Biochemist: The target is small ribosomal subunit protein bS6 from the Microgenomates group: MIILQLQKMSYNLTLVLKSTLNTEDRKKISQKVKSNFDKAKITQSDWGQKALAYPIKREASGVFINMDIETEERLKSDFEKTLNSDSNILRHLLIRTN

The starting nanobody, numbered sequentially, is: QVQLQESGGGLVQAGGSLRLSCAAAGRIDDDYVMGWFRQAPGKEREFVGTMVLAVGSTYYADSVKGRFIISRDNAKNTVYLQMNSLKPEDTAVYYCAAFRLSSSPTQPEGYWGQGTQVTVSS

Modelled complex:
Amino acid sequence: MIILQLQKMSYNLTLVLKSTLNTEDRKKISQKVKSNFDKAKITQSDWGQKALAYPIKREASGVFINMDIETEERLKSDFEKTLNSDSNILRHLLIRTN
Amino acid sequence: QVQLQESGGGLVQAGGSLRLSCAAAGRIDDDYVMGWFRQAPGKEREFVGTMVLAVGSTYYADSVKGRFIISRDNAKNTVYLQMNSLKPEDTAVYYCAAFRLSSSPTQPEGYWGQGTQVTVSS
């Protein structure tokens, strides 16, 4: 018997958050983003605050967070809309890595 | 509008090194993530690594981690891929890409170079 193995999906997500958020709020946003995945291994890297070349939504700096996401399920079609609906997320970039 | 041109590909023996260059024309400062991808014959395009230009942080595929290094010149118009300890399975056409950080609901439209061939012989 040959067992079909589901193809794992791998993504890299960069988030730029408002720099005015405190540490607790940044963690809440990160957890909200992660909650979009049922069975995923997610490794988060905090890259710190950086001045932006141009203001985004009146913000002159942003907090950069990176997530390495391994999942067995296809990404939900409304995931990026969910990110766009959060005013604390200034920008994001999702790249498929496999 | 961004135009990308890769260079530095060629033939190299296993264990050797090559450095690829990605020269950019147009505006790619701070708002972009620069990426390297590769495509071997008969296979889908594979992610190699990225550099988020605003912070200089890099991320690599597991298959190249520790062997490949992305860097950027002082003029901020060229991104490099230093490839060390090359293996025959690294043989592919290598593409440079620029992705604008975006709040759009889909993956942002990327700019792509034409590719440069890397061939690693045993």

Structural biologist: Every structure and binding outcome here is predicted, and none is measured.

Biochemist: In the binder's CDR2, Tyr59 contacts target Asn12 and Asp68, hydrogen-bonding to the latter. Weaker or stronger with Tyr59Ile?

Structural biologist: Stronger, by prediction, so this becomes the working design. Ile59 keeps Asn12 and loses Asp68. A compact hydrophobic side chain may be worth more here than that hydrogen bond.

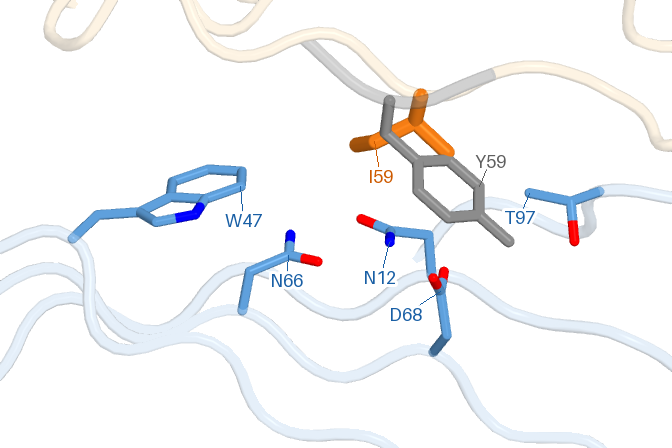
Tyr59Ile (old side chain gray, new orange) with target Asn12, Trp47 and Asp68 in blue. Only one of the repeated predictions is pictured each time, with dashes for its possible hydrogen bonds; some don't hold up in repeat predictions, and the text doesn't count them.

Biochemist: In CDR3, Phe99 rests on target Leu93, while Gln107 has no stable partner. Does Phe99Asp/Gln107Tyr make the binder stickier?

Structural biologist: Yes, predicted stickier, and both carry forward. Neither new residue holds a contact, but framework Asp62 now hydrogen-bonds to target Ser10 and Thr97 and touches Asn98, while binder Val33 and Leu101 lose some packing. The binder may settle differently; neither mutation can be credited alone.

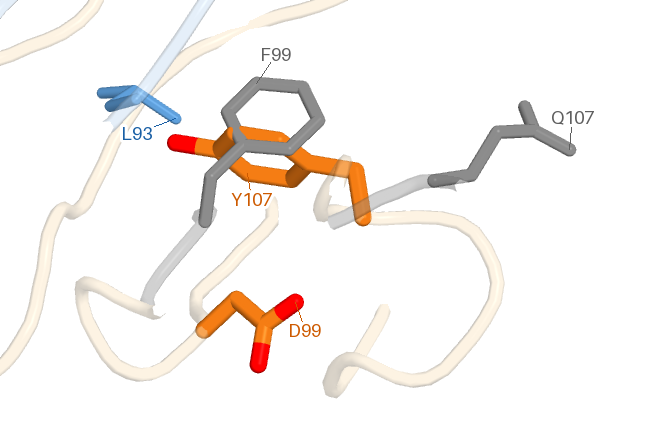
Phe99Asp/Gln107Tyr with target Leu93.

Biochemist: CDR1's Asp31 forms a salt bridge with target Arg91 and hydrogen-bonds to the Ala53 and Tyr54 backbone. CDR2's Val55 lies against target Trp47 and Phe64. True or false: Asp31Tyr/Val55Ala would outperform the working design.

Structural biologist: False, it is predicted to underperform badly. Tyr31 contacts target Leu52 through Tyr54 and Ile56 but loses the salt bridge. Ala55 keeps only Phe64, and binder Ser102 loses its backbone bond to target His92. Either mutation could be responsible.

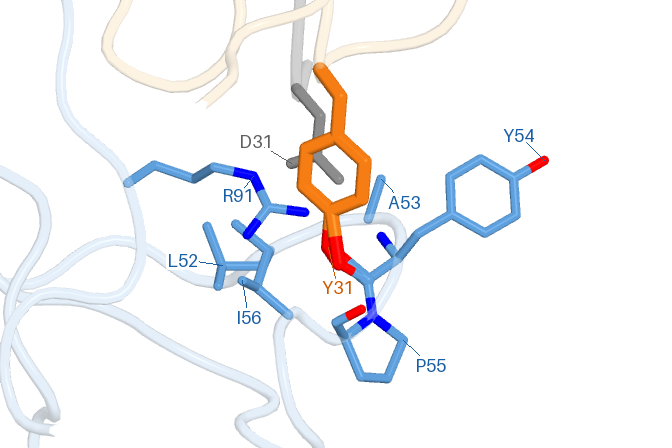
Asp31Tyr with target Leu52, Ala53, Tyr54, Ile56 and Arg91.

Biochemist: CDR2's Ser57 leans on target Trp47. Can Ser57Gly out-bind the working design?

Structural biologist: In the prediction it can, and it is kept. Gly57 only grazes Trp47, and binder Ile59 loses its contact with that ring. The contacts don't explain the gain, though glycine may relax the backbone.

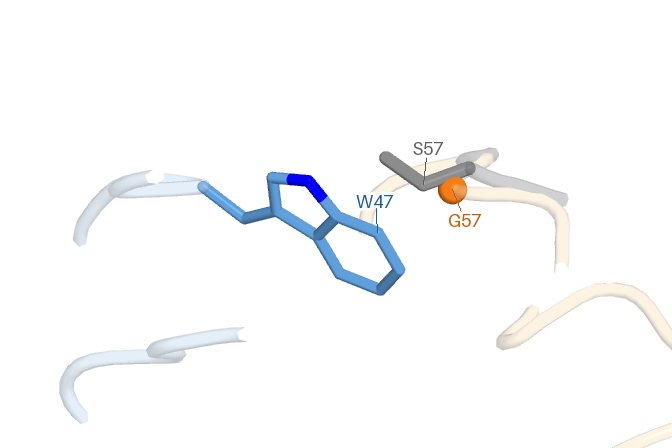
Ser57Gly with target Trp47.

Biochemist: In CDR3, Ser103's backbone hydrogen-bonds to target His92. Would Ser103Arg be expected to raise or lower binding?

Structural biologist: Neither, most likely, so serine stays. Arg103 hardly reaches His92, while binder Ile59 and Leu101 pick up target Trp47 and Phe64, respectively, perhaps compensating.

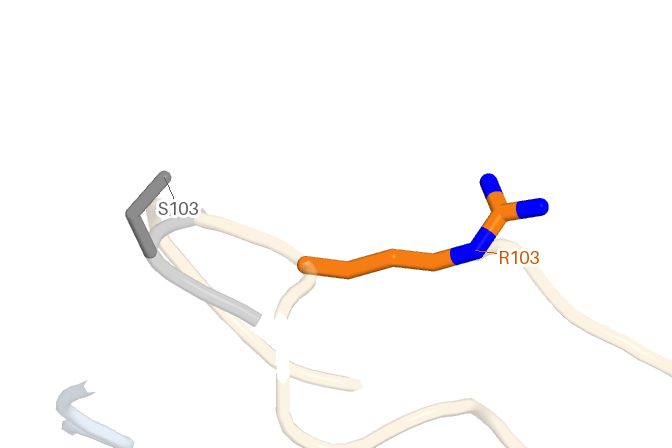
Ser103Arg, with the old binder laid onto the new pose and no target residue close enough to draw.

Biochemist: Back to binder Val55, against target Trp47 and Phe64. Weaker or stronger with Val55Tyr?

Structural biologist: Far weaker, as modelled. Tyr55 touches both rings and hydrogen-bonds to Trp47's backbone, but binder Asp31 loses its bonds to target Ala53 and Tyr54. A large, rigid ring may disturb how the binder sits.

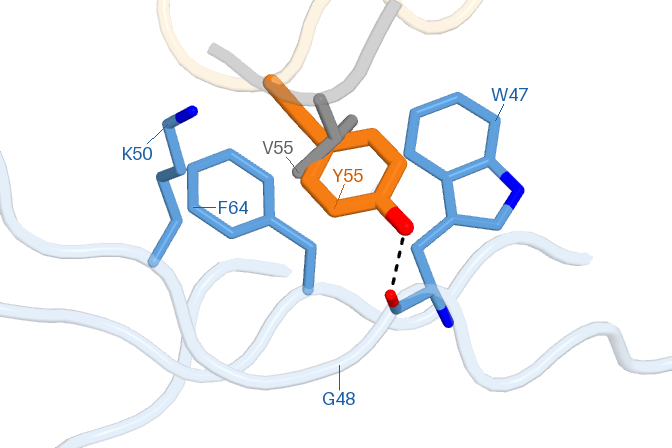
Val55Tyr with target Trp47, Lys50 and Phe64.

Biochemist: Does Ser103His, at the position bonded to target His92, make the binder stickier?

Structural biologist: No, predicted about equally sticky, so it isn't kept. His103 contacts target Asn84 and Leu90 and hydrogen-bonds to both. Such bonds may only repay the cost of displacing water.

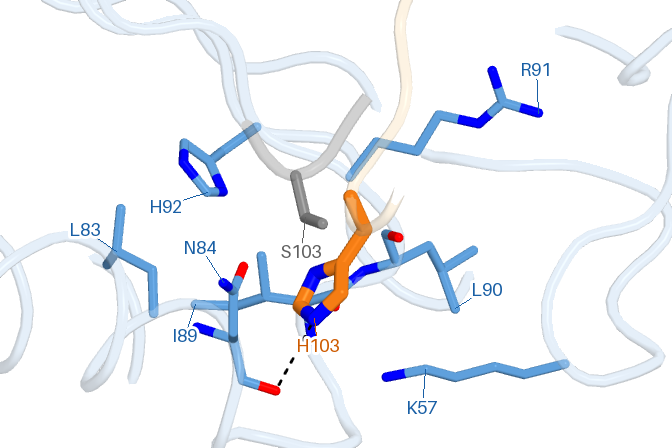
Ser103His with target Asn84, Leu90 and His92.

Biochemist: True or false: Val55Leu, lengthening the side chain on target Trp47 and Phe64, would outperform the working design.

Structural biologist: False, a tie is predicted, and valine stays. Leu55 keeps both rings and adds target Gly48 and Lys50, and binder Asp30 gains a salt bridge to that lysine. Modest aliphatic growth seems tolerated but unrewarded.

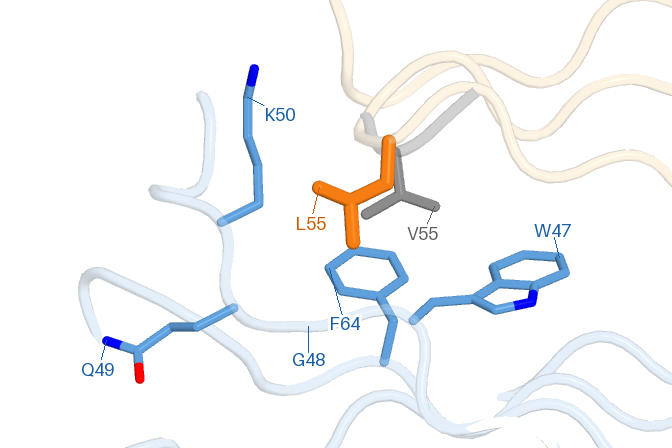
Val55Leu with target Trp47, Gly48, Lys50 and Phe64.

Biochemist: CDR2's Ala54 touches target Phe64. Can the Ala54Glu variant out-bind the working design?

Structural biologist: No, it ties in the prediction and is set aside. Glu54 keeps Phe64, pairs with target Arg91 and bonds to the Ala53 backbone. Binder Asp31 loses its bonds to that stretch, so the two acids may simply trade roles.

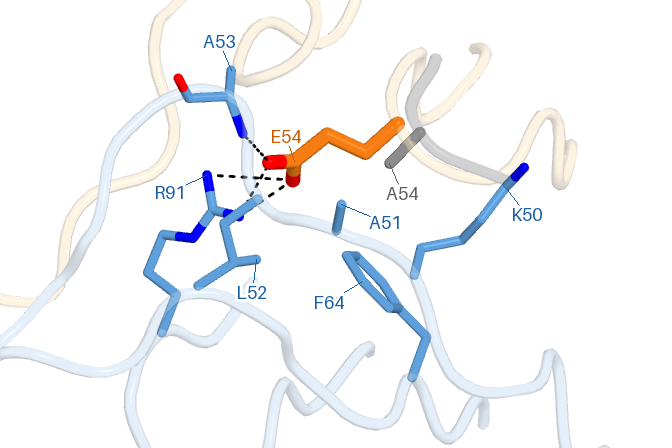
Ala54Glu with target Ala53, Phe64 and Arg91.

Biochemist: Nearby, binder Val52 sits against target Trp47 and Phe64. Would Val52Asp/Ala54Tyr be expected to raise or lower binding?

Structural biologist: Lower it sharply, most likely. No reliable binding arrangement emerges, so there are no contacts to read. Burying a charge against aromatic rings could be costly, as could crowding from tyrosine, but the two aren't separated.

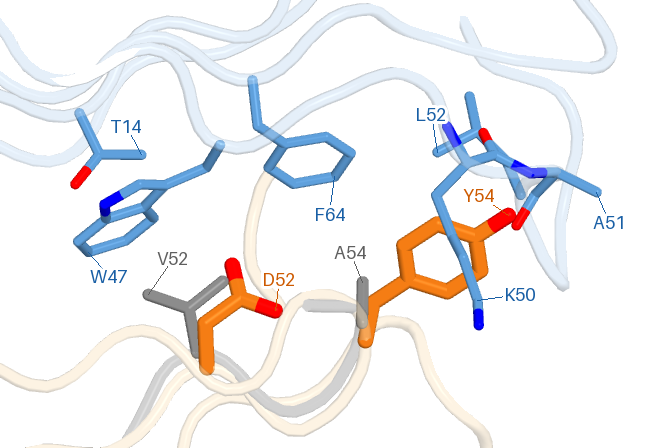
Val52Asp/Ala54Tyr laid onto the earlier design's pose, with target Trp47 and Phe64.

Biochemist: CDR2's Thr58 skims target Trp47, and CDR3's Ser104 skims target His92. Weaker or stronger with Thr58Glu/Ser104Tyr?

Structural biologist: Neither, by prediction, so both are dropped. Glu58 remains peripheral and Tyr104 reaches target Glu80, while binder Leu101 loses its backbone bond to target Arg91. Small gains and losses may cancel.

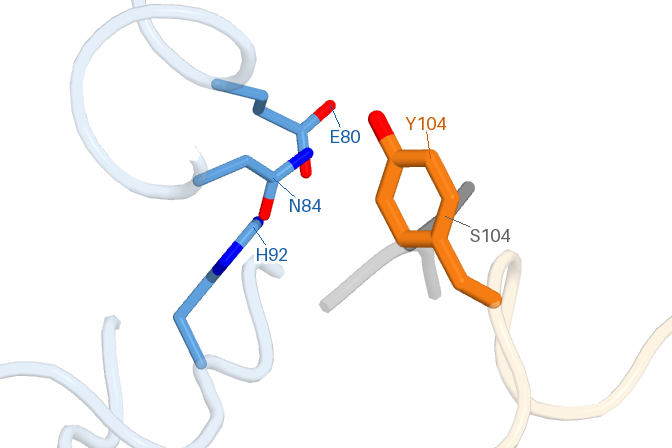
Ser104Tyr with target Glu80, Asn84 and His92.

Biochemist: CDR2's Thr50 just brushes target Ile95. Does Thr50Asn make the binder stickier?

Structural biologist: No, predicted less sticky. Asn50 makes only glancing contact with target Leu93 and Ile95, which explains little. Its polar amide may suit those hydrophobic neighbors poorly.

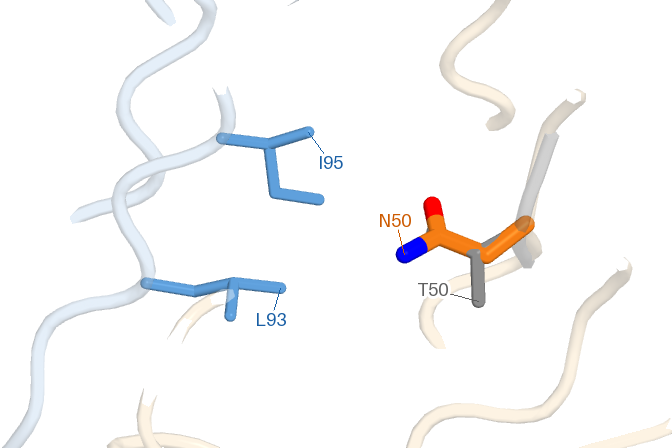
Thr50Asn with target Leu93 and Ile95.

Biochemist: Binder Ile59 now contacts target Asn12 and Ile95. True or false: Ile59Gln would outperform the working design.

Structural biologist: False, it is predicted to fall far behind. Gln59 keeps Asn12 but exchanges Ile95 for target Trp47. Since isoleucine also beats tyrosine, this spot appears to prefer a branched, nonpolar side chain.

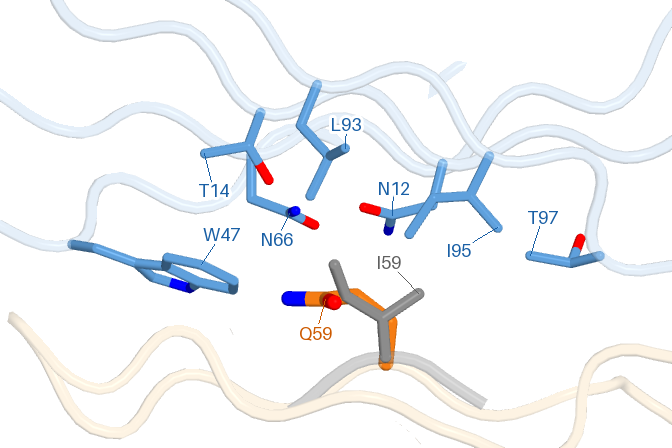
Ile59Gln with target Asn12, Trp47 and Ile95.

Biochemist: In CDR1, Asp30 has no stable partner, while Asp31 bonds to the target backbone at Ala53 and Tyr54. Can Asp30Trp/Asp31Phe out-bind the working design?

Structural biologist: No, the computed result is a tie, and the aspartates stay. Trp30 grazes target Tyr54 and Phe31 holds no contact. Binder Tyr32 and Arg100 engage target Arg91, possibly making up the difference.

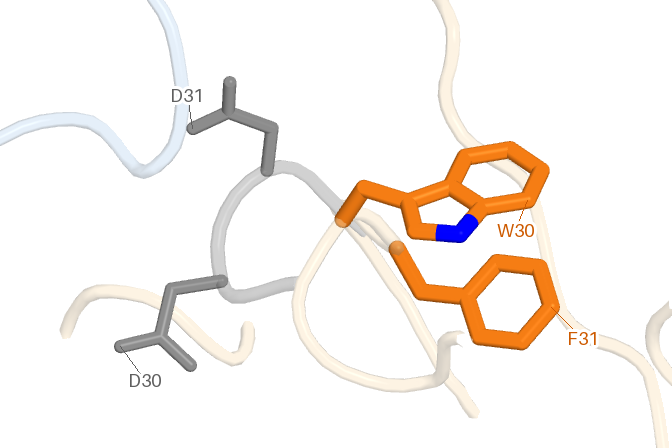
Asp30Trp/Asp31Phe, with the old binder laid onto the new pose and no target residue close enough to draw.

Biochemist: Would Asp31Trp alone, replacing that same hydrogen-bonding aspartate, be expected to raise or lower binding?

Structural biologist: Neither, most likely, so it isn't adopted. Trp31 spreads over target Val16, Leu52, Ile56 and Arg91 and keeps the Tyr54 backbone bond. This tolerance of aromatics hints that Val55Ala drives the earlier Asp31Tyr/Val55Ala loss, though no variant isolates it.

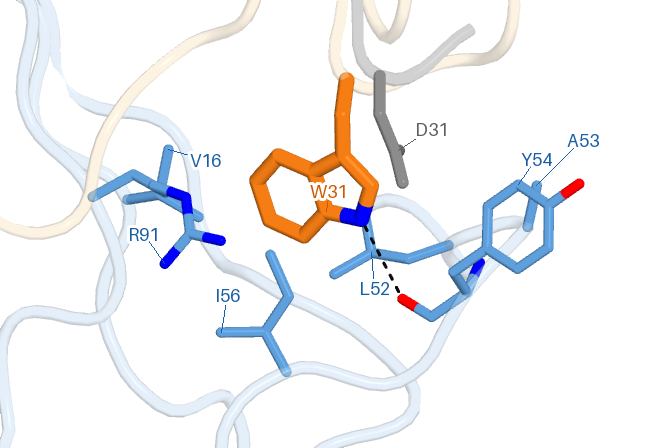
Asp31Trp with target Val16, Leu52, Tyr54, Ile56 and Arg91.

Biochemist: CDR3's Arg100 lightly touches target Arg91. Weaker or stronger with Arg100Lys?

Structural biologist: Neither, as modelled, and arginine stays. Lys100 has no lasting contact, and binder Asp31 loses its bonds to the target backbone, again suggesting they are dispensable.

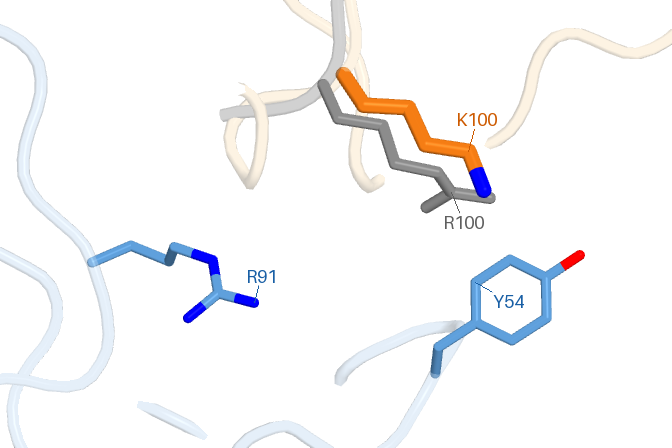
Arg100Lys with target Tyr54 and Arg91.

Biochemist: Which design comes out best overall?

Structural biologist: Ser57Gly/Tyr59Ile/Phe99Asp/Gln107Tyr, predicted to bind far better than the start, with a confidently modelled interface: QVQLQESGGGLVQAGGSLRLSCAAAGRIDDDYVMGWFRQAPGKEREFVGTMVLAVGGTIYADSVKGRFIISRDNAKNTVYLQMNSLKPEDTAVYYCAADRLSSSPTYPEGYWGQGTQVTVSS

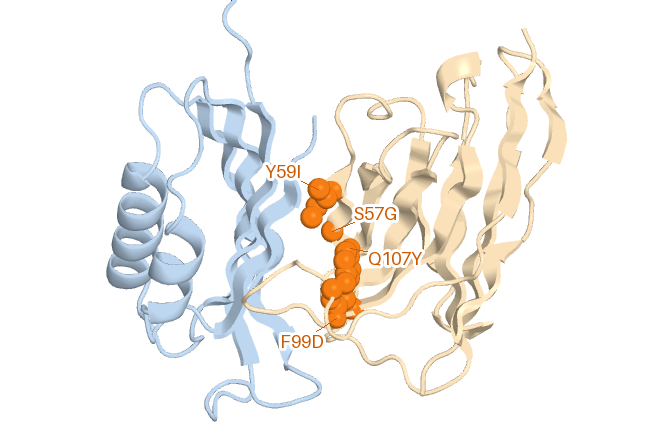
The final complex, target pale blue and binder pale orange, with side chains that differ from the start as orange spheres.

Biochemist: So what does this target want from a binder?

Structural biologist: The predictions favor compact hydrophobic side chains on two patches. Binder Val52, Ala54 and Val55 cover the target's Trp47 and Phe64 patch, while binder Phe47 and Ile59 cover target Ile95, with Ile59 also touching Asn12. They favor glycine over serine at 57, and Asp99 with Tyr107 as a pair.

Hydrogen bonds complete the modelled interface. The backbone of binder Leu101 through Ser103 bonds to target Arg91 and His92, with Leu101 resting on target Leu93, and binder Asp62 holds target Ser10 and Thr97.

The predictions argue against glutamine at binder position 59, tyrosine at 55, asparagine at 50, and the pairs Val52Asp/Ala54Tyr and Asp31Tyr/Val55Ala. Larger residues at 31, 103 or 104 can add contacts without improving predicted binding, so a close nonpolar fit in CDR2 appears to matter more than extra contacts around it.